An antibody Fv against Ligilactobacillus thioredoxin

The starting design was an antibody Fv that sat across the active-site region of thioredoxin from Ligilactobacillus, with loops from both of its chains meeting the target.

Target sequence: MVKRLTDDNFKKETSNGFSLVAFIAPWCPPCKRQAPVIDELDSEVGKLITVGRLDTDENPETSKEFSIMTIPTMMLLKDGKKVKQLTGFHNKEELIGMVGKYMTSKKHLFRKEFSND

Starting design: VH: EVQLVESGGGLVQPGGSLRLSCAASGFTFSDDFMNWVRQAPGKGLEWVGEIELESFGGTTHYAESVKGRFTISRDDSKNSLYLQMNSLKTEDTAVYYCARLNNEQDPSGKWTNGFDPWGQGTTVTVSS VL: DIVMTQTPLSLSVTPGQPASISCKSSQSLVNILGRTHLNWVLQKPGQSPQRLIYEASNRASGVPDRFSGSGSGTDFTLKISRVEAEDVGVYYCMQLLRPRTFGQGTKLEIK

Co-folded model of the target and the binder:
């Protein structure tokens, strides 16, 4: 299930492993298209990574920390640190591709880490 | 074409309960955030609360004056919004409107963000 | 909660003359992405409210060009360049952050 992330729980929920976070807002029409794609992504990879969403109007501290300048923005984190972001609408295949690239990268490690679980 | 119609208002005693309905037509109800706004007799508008899309988490938000007493729900299969009002007080006497948060792109490419349309309202009177 | 303060609360205008309504918020209505969450709403006598202006300065569909909104941050103005009889009603400013709040309303009447 996609996690509702807030200024209060962001660090706790994203501090271990990979997380994909959608930065969105209700006034943002392309965010309405992106939201169901995030749900589909969670159904496919949510056992491997944390999938979350964050409302930028309600959570300005986290949005400022990551310098969010446009929405929707999908951000991949490893152990609470940004490794990549995509701005604008992206389909499920693009998001899965991004996650897969970074999880198998020598810099970010680790098919081995996932195979042990 | 795009329409919101409230119903379920009436006279109720303090401490009582009432459930309001808002029937939507002419748009894809499941795609929109929905709100309740009220207006006491001779007074201004007061936001009551909001329910988000299911794809945004389906979360509800409330004005402090109604938290713990009012519950907003929706049934997307019936294109309907609901307001369950419990522990009613005389200060809850008002016309209750439902409103759609319209957040679409306008013809000039800008994003609208505001309540459009509003329903016609249903009157709730809380009196002993 | 963000307090929205309108002045004047009542306005009596000769037809053809301009009108100006002020709205001040207790906090900035500009979000971190630079968008201004200020609407103007009109409630004509006996009618439901209707959207007039969104994002401080953009007219909603069907709103005559004699209506204009301006301002930023915490100070906003609605102007009617030439008031007509159909413009009577109560004007509200509204902010769309949560919890959403309205100003007290400004009643516009014709002299």
């Amino acid at each position: 299930m996609v996690k509702r992330l807030t200024d209060d729980n962001f660090k706790k929920e994203t501090s271990n492993g990979f997380s994909l976070v959608a930065f969105i807002a209700p006034w943002c029409p392309p965010c309405k298209r992106q939201a169901p794609v995030i749900d589909e992504l969670d159904s496919e990879v949510g056992k491997l990574i944390t999938v979350g969403r964050l409302d930028t109007d309600e959570n300005p501290e986290t949005s400022k920390e990551f310098s969010i300048m446009t929405i929707p923005t999908m951000m991949l984190l490893k152990d609470g640190k940004k490794v990549k972001q995509l701005t604008g609408f992206h389909n499920k295949e693009e998001l899965i591709g991004m996650v897969g690239k970074y999880m198998t990268s020598k810099k970010h490690l680790f098919r081995k880490e996932f195979s042990n679980d | 074409e795009v329409q919101l119609v409230e119903s379920g208002g009436g006279l109720v005693q303090p401490g009582g309960s009432l459930r309001l309905s808002c029937a939507a037509s002419g748009f894809t109800f499941s795609d929109d955030f929905m709100n309740w706004v009220r207006q006491a007799p001779g007074k201004g508008l007061e936001w009551v609360g909001e329910i988000e899309l299911e794809s945004f988490g389906g979360t509800t938000h409330y004005a402090e004056s109604v938290k713990g007493r009012f519950t907003i729900s929706r049934d997307d299969s019936k294109n309907s919004l609901y307001l369950q009002m419990n522990s009613l007080k005389t200060e809850d006497t008002a016309v209750y409107y439902c409103a759609r948060l319209n957040n679409e792109q306008d013809p000039s490419g800008k994003w609208t963000n505001g309540f459009d349309p509003w329903g016609q309202g249903t009157t709730v009177t809380v009196s002993s | 909660d963000i307090v929205m303060t309108q002045t004047p609360l009542s306005l009596s205008v000769t037809p053809g003359q301009p009108a100006s309504i002020s709205c001040k918020s207790s906090q900035s209505l500009v979000n971190i992405l630079g968008r201004t969450h200020l609407n103007w709403v009109l409630q004509k006598p006996g009618q439901s409210p209707q959207r007039l202006i969104y994002e401080a300065s953009n007219r909603a569909s069907g709103v005559p060009d004699r209506f204009s909104g301006s301002g930023s941050g915490t100070d906003f103005t609605l102007k009617i360049s030439r008031v007509e009889a159909e413009d009577v009603g109560v004007y509200y400013c509204m902010q769309l952050l949560r919890p959403r709040t309205f100003g007290q309303g400004t009643k516009l009447e014709i002299k």

All structures and binding effects described here were predicted by a model, and none is an experimental finding. Binder residues carry the prefix H: or L: for the heavy or light chain, and target residues carry none. Numbering is sequential along each chain rather than by an antibody scheme.

The target's W27 lay between the chains, surrounded by H:N103, H:W111 and H:N113 from CDR-H3 and by L:L33, L:R35 and L:H37 from CDR-L1. On the heavy side, H:D32 formed a salt bridge with K32, and H:F56 rested against I24, A25, C31, K32 and A35. On the light side, the binder met an acidic stretch made up of D55, D57 and E58. This design served as the first baseline.

The first step substituted R to N at position L:98, in CDR-L3, and gave a far poorer predicted binder. The arginine had formed salt bridges with D55 and E58, whereas the variant could not be placed on the target with confidence. Asparagine is shorter and neutral, so it probably lacked both the reach and the charge that this acidic patch favored.

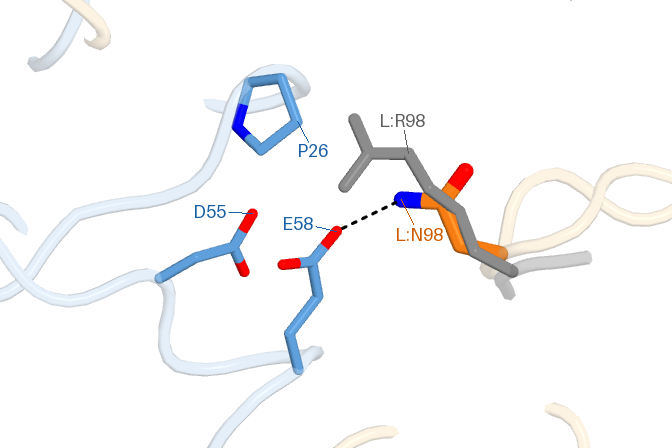
R to N at position L:98 near P26, D55 and E58, with the old side chain in gray, the new one in orange and target residues in blue. Throughout, dashed lines are the polar contacts of just the one model drawn; a bond that most other predictions lack is treated as absent in the text.

S to Y at position H:55, in CDR-H2, was expected to hurt greatly. The serine had rested against A35 and P36 on a target helix, with a backbone hydrogen bond to R53. No reliable arrangement emerged for the tyrosine variant. A likely reason was that the loop ran too close to the helix to admit an aromatic ring.

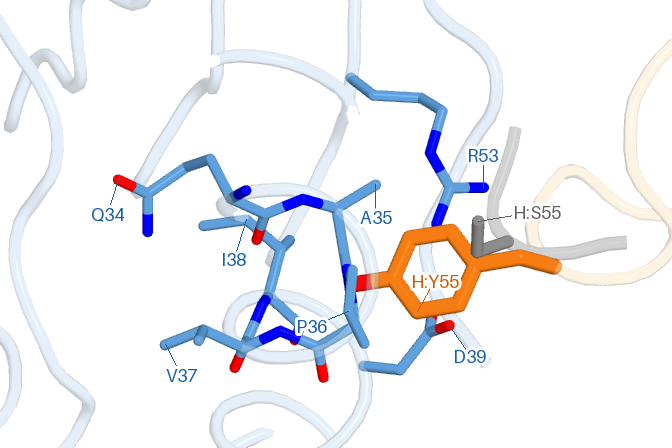
S to Y at position H:55, overlaid on the earlier design's pose, near A35, P36, D39 and R53.

The next step, L to F at position L:33 in CDR-L1, produced a better predicted binder and became the baseline. Leucine had touched W27, I68, M69 and I71. Phenylalanine kept those neighbors and also reached T56 and T70. Its broad, flat ring appeared to fill this largely nonpolar patch more completely.

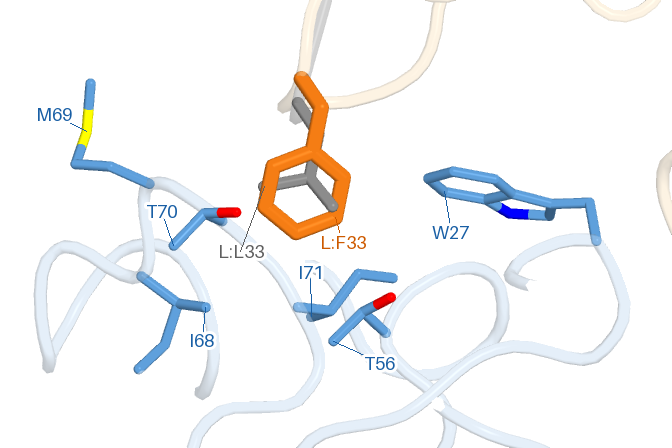
L to F at position L:33, with W27, T56, I68, M69, T70 and I71.

With N to G at position H:113, in CDR-H3, the design became a much poorer predicted binder. The asparagine had lain against W27, and without it the binding mode was uncertain. Glycine removes the side chain and frees the backbone, so the cost may have come from the lost contact, a looser loop or both.

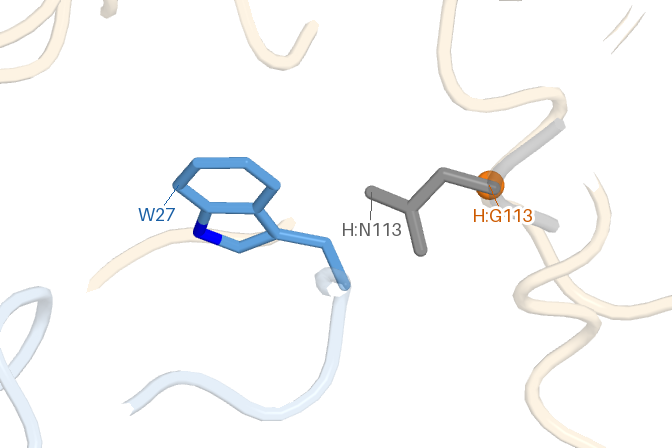
N to G at position H:113, beside W27.

The following step combined N to M at position H:103, in CDR-H3, with F to L at position L:33, and the pair was expected to hurt badly. H:N103 had hydrogen-bonded to K32 and to the backbone of P26 while leaning on W27. Methionine has no amide to make such bonds, and the return to leucine undid the earlier gain. Both plausibly contributed, but the modelled complex was too uncertain to show how.

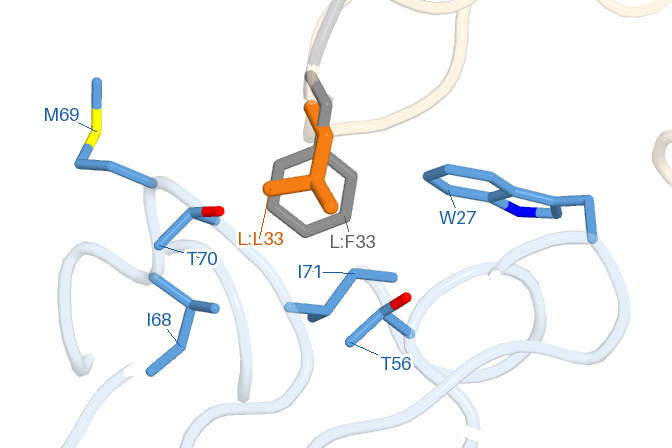
F to L at position L:33, overlaid on the earlier design's pose, with W27, T56 and I68 through I71.

D to E at position H:32, in CDR-H1, came together with L to Y at position H:101, in CDR-H3. The combination was expected to help, and both substitutions entered the baseline. Glutamate preserved the salt bridge to K32. Where leucine had only grazed P26, tyrosine lay against W27. Elsewhere, H:N113 gained a hydrogen bond to the W27 backbone, and L:R98 lost its packing against E58 while keeping the salt bridge. Added aromatic contact with W27 was a reasonable explanation, although neither substitution was tested alone.

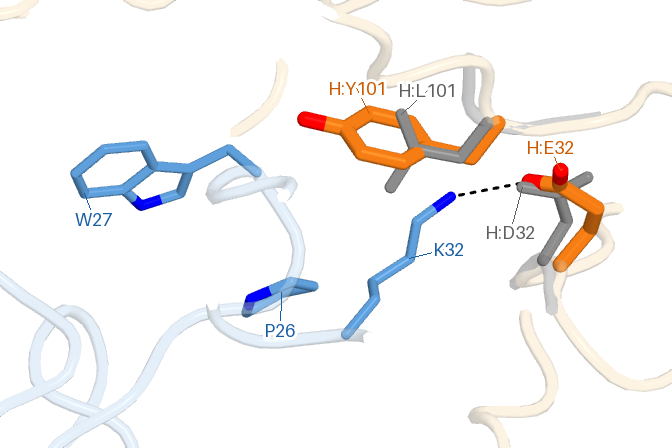
D to E at position H:32 and L to Y at position H:101, with P26, W27 and K32.

W to Y at position H:111 left predicted binding essentially unchanged, and the baseline kept its tryptophan. That CDR-H3 residue had spanned W27, C28, P29 and P30, while tyrosine covered only the prolines. H:N103 traded its packing against K32 for P29, and the hydrogen bond from H:N113 disappeared. That these losses were tolerated suggested that a ring over P29 and P30 supplied most of what this position offered.

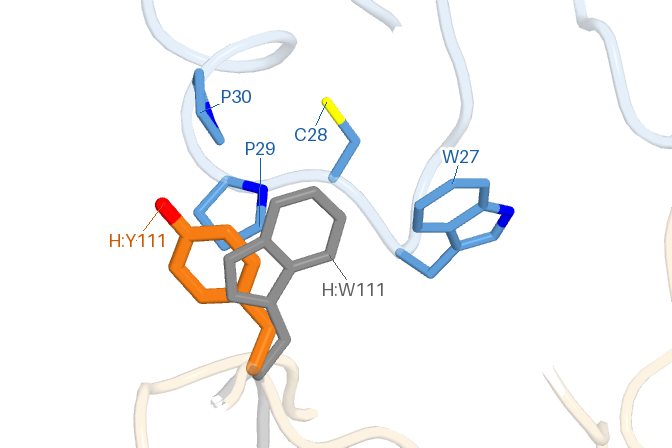
W to Y at position H:111, alongside W27, C28, P29 and P30.

Substituting L to F at position L:97, in CDR-L3, made a better predicted binder, which was carried forward. In the baseline the leucine had only brushed D57, whereas phenylalanine settled against it. L:H37 gained a hydrogen bond to D57 and L:I32 reached P60, though H:N113 lost its bond to the W27 backbone. A phenyl ring is no natural partner for a carboxylate, so the benefit may have come from a closer seating of the neighboring light-chain residues.

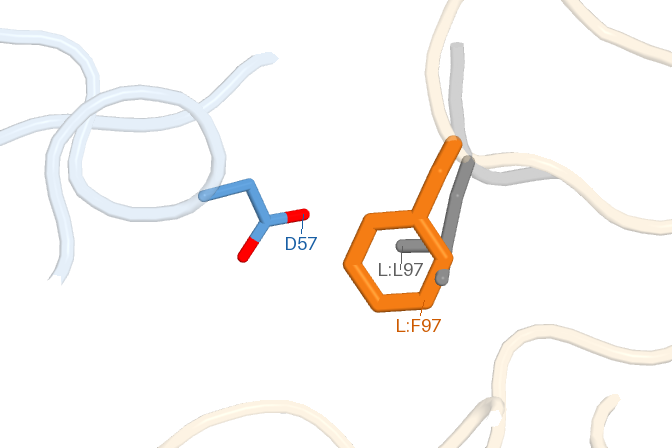
L to F at position L:97, beside D57.

S to E at position H:55 was expected to hurt severely. The serine's fit against A35, P36 and R53 gave way to a complex with no well-defined geometry. Glutamate could in principle have paired with R53, but it was larger than serine and brought a negative charge near D39. As with tyrosine, crowding was the simplest reading, perhaps compounded here by repulsion.

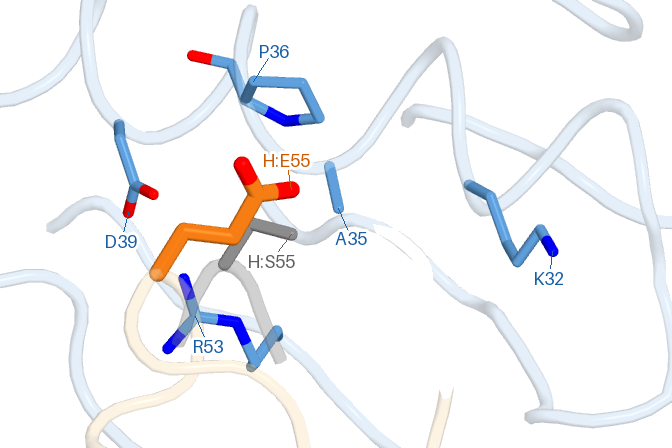
S to E at position H:55, overlaid on the earlier design's pose, near K32, A35, P36, D39 and R53.

Another step paired E to D at position H:32 with F to Q at position L:97, yielding a far poorer predicted binder. Aspartate still bridged to K32, but glutamine made no lasting contact with the target. The hydrogen bonds from L:N31 and L:H37 to D57 vanished, as did the contact between L:I32 and P60. These losses pointed toward the missing phenylalanine, although a share for the shorter acid could not be excluded.

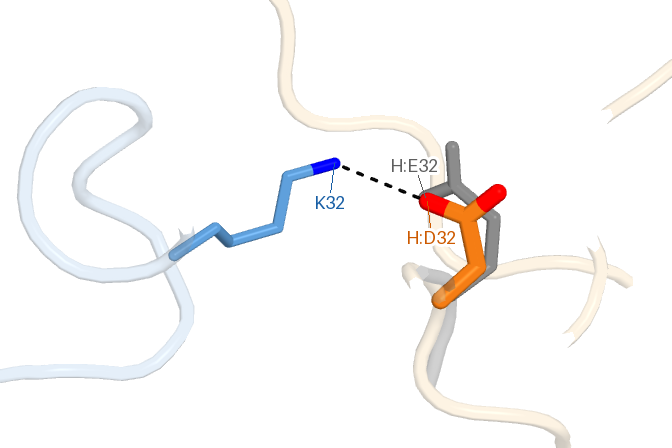
E to D at position H:32, beside K32.

R to E at position L:98 reversed a charge and was expected to hurt substantially. The salt bridges to D55 and E58 were lost. Glutamate still touched E58 and made a backbone hydrogen bond with it, but this put like charges close together. New contacts from L:I32 to S63 and from L:H37 to D57 did not compensate, nor did the separation of H:E52 from D55. Taken with the asparagine result, this implied that the site favored a positive charge.

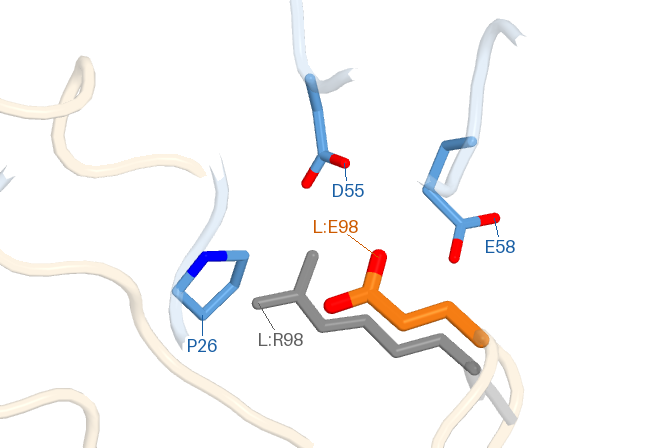
R to E at position L:98, with P26, D55 and E58.

F to W at position L:33 resulted in a much poorer predicted binder. Phenylalanine had fitted among W27, T56 and the loop from I68 to I71, but the tryptophan variant found no dependable placement. The patch seemed to have a preferred size, with leucine underfilling it and the indole too large or differently shaped.

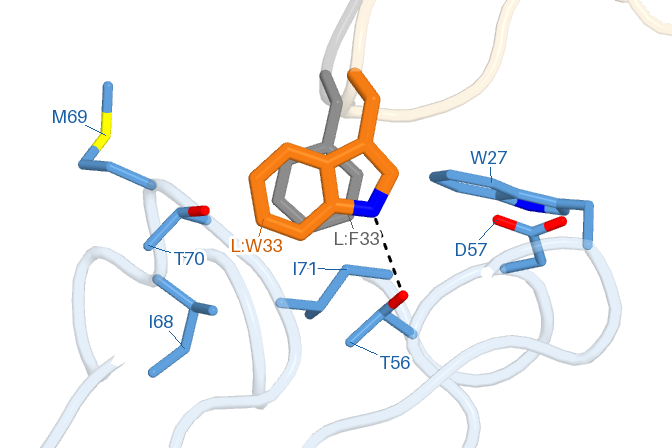
F to W at position L:33, with W27, T56, D57 and I68 through I71.

Together, S to Q at position H:55 and N to E at position H:103 were expected to hurt greatly. The serine had sat against the helix and the asparagine had bonded to P26 and K32, but the contacts of their replacements could not be assigned reliably. Glutamine again added bulk where space seemed limited, though its effect could not be separated from that of the glutamate.

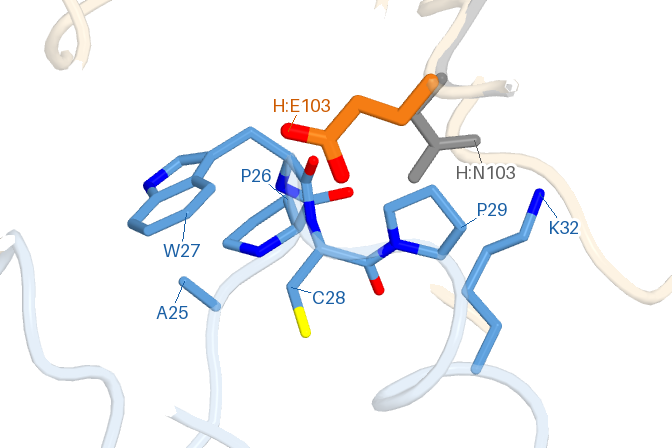
N to E at position H:103, overlaid on the earlier design's pose, near A25 through P29 and K32.

Made alone, N to E at position H:103 gave a far poorer predicted binder, so it needed no accompanying change at H:55 to do harm. The bound arrangement was again unresolved. Asparagine can donate a hydrogen bond to the backbone carbonyl of P26, which neither glutamate nor methionine can do. That loss, along with the longer side chain, probably outweighed any attraction to K32.

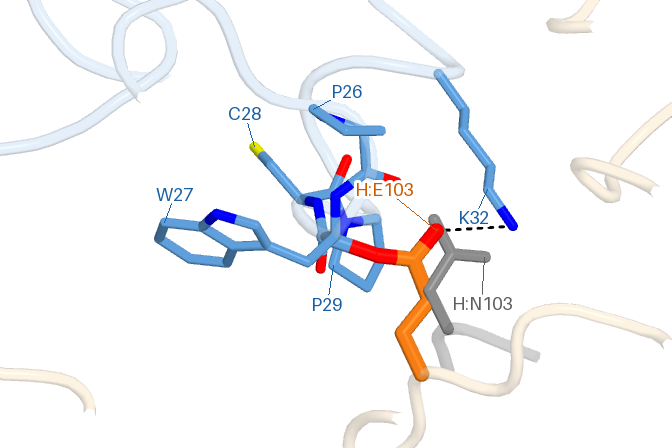
N to E at position H:103, with P26, W27, C28, P29 and K32.

The best design of the series carried L to F at position L:33, D to E at position H:32, L to Y at position H:101 and L to F at position L:97. It was a far better predicted binder than the start, and its interface was modelled with confidence.

Final design: VH: EVQLVESGGGLVQPGGSLRLSCAASGFTFSDEFMNWVRQAPGKGLEWVGEIELESFGGTTHYAESVKGRFTISRDDSKNSLYLQMNSLKTEDTAVYYCARYNNEQDPSGKWTNGFDPWGQGTTVTVSS VL: DIVMTQTPLSLSVTPGQPASISCKSSQSLVNIFGRTHLNWVLQKPGQSPQRLIYEASNRASGVPDRFSGSGSGTDFTLKISRVEAEDVGVYYCMQLFRPRTFGQGTKLEIK

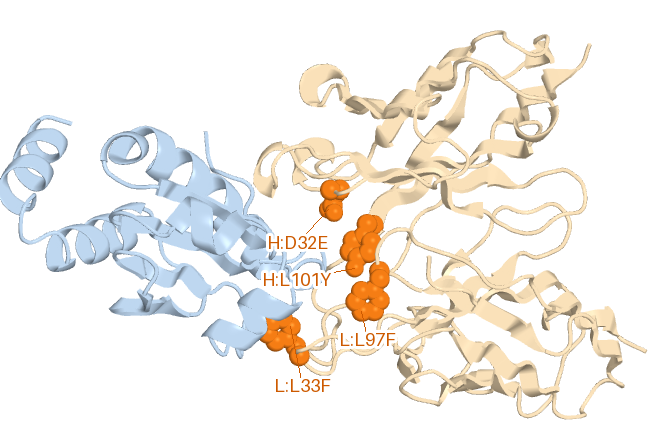
The whole final complex, with the target in pale blue, the binder in pale orange and the side chains that differ from the start as orange spheres.

Against this target, the predictions favored aromatic cover around W27 with complementary charges on either side. Phenylalanine suited L:33, facing the loop from I68 to I71, and L:97, beside the hydrogen bonds to D57. Tryptophan or tyrosine served at H:111 over the prolines, and H:F56 made broad contact but was never varied. Tyrosine at H:101, against P26 and W27, and glutamate at H:32, opposite K32, were favored as a pair. The preferred polar residues were arginine at L:98 for D55 and E58, asparagine at H:103 for P26 and K32, and a small serine at H:55 against the helix. The predictions disfavored larger residues at H:55, tryptophan at L:33, glycine at H:113, loss of the hydrogen-bond donor at H:103 and loss of the positive charge at L:98.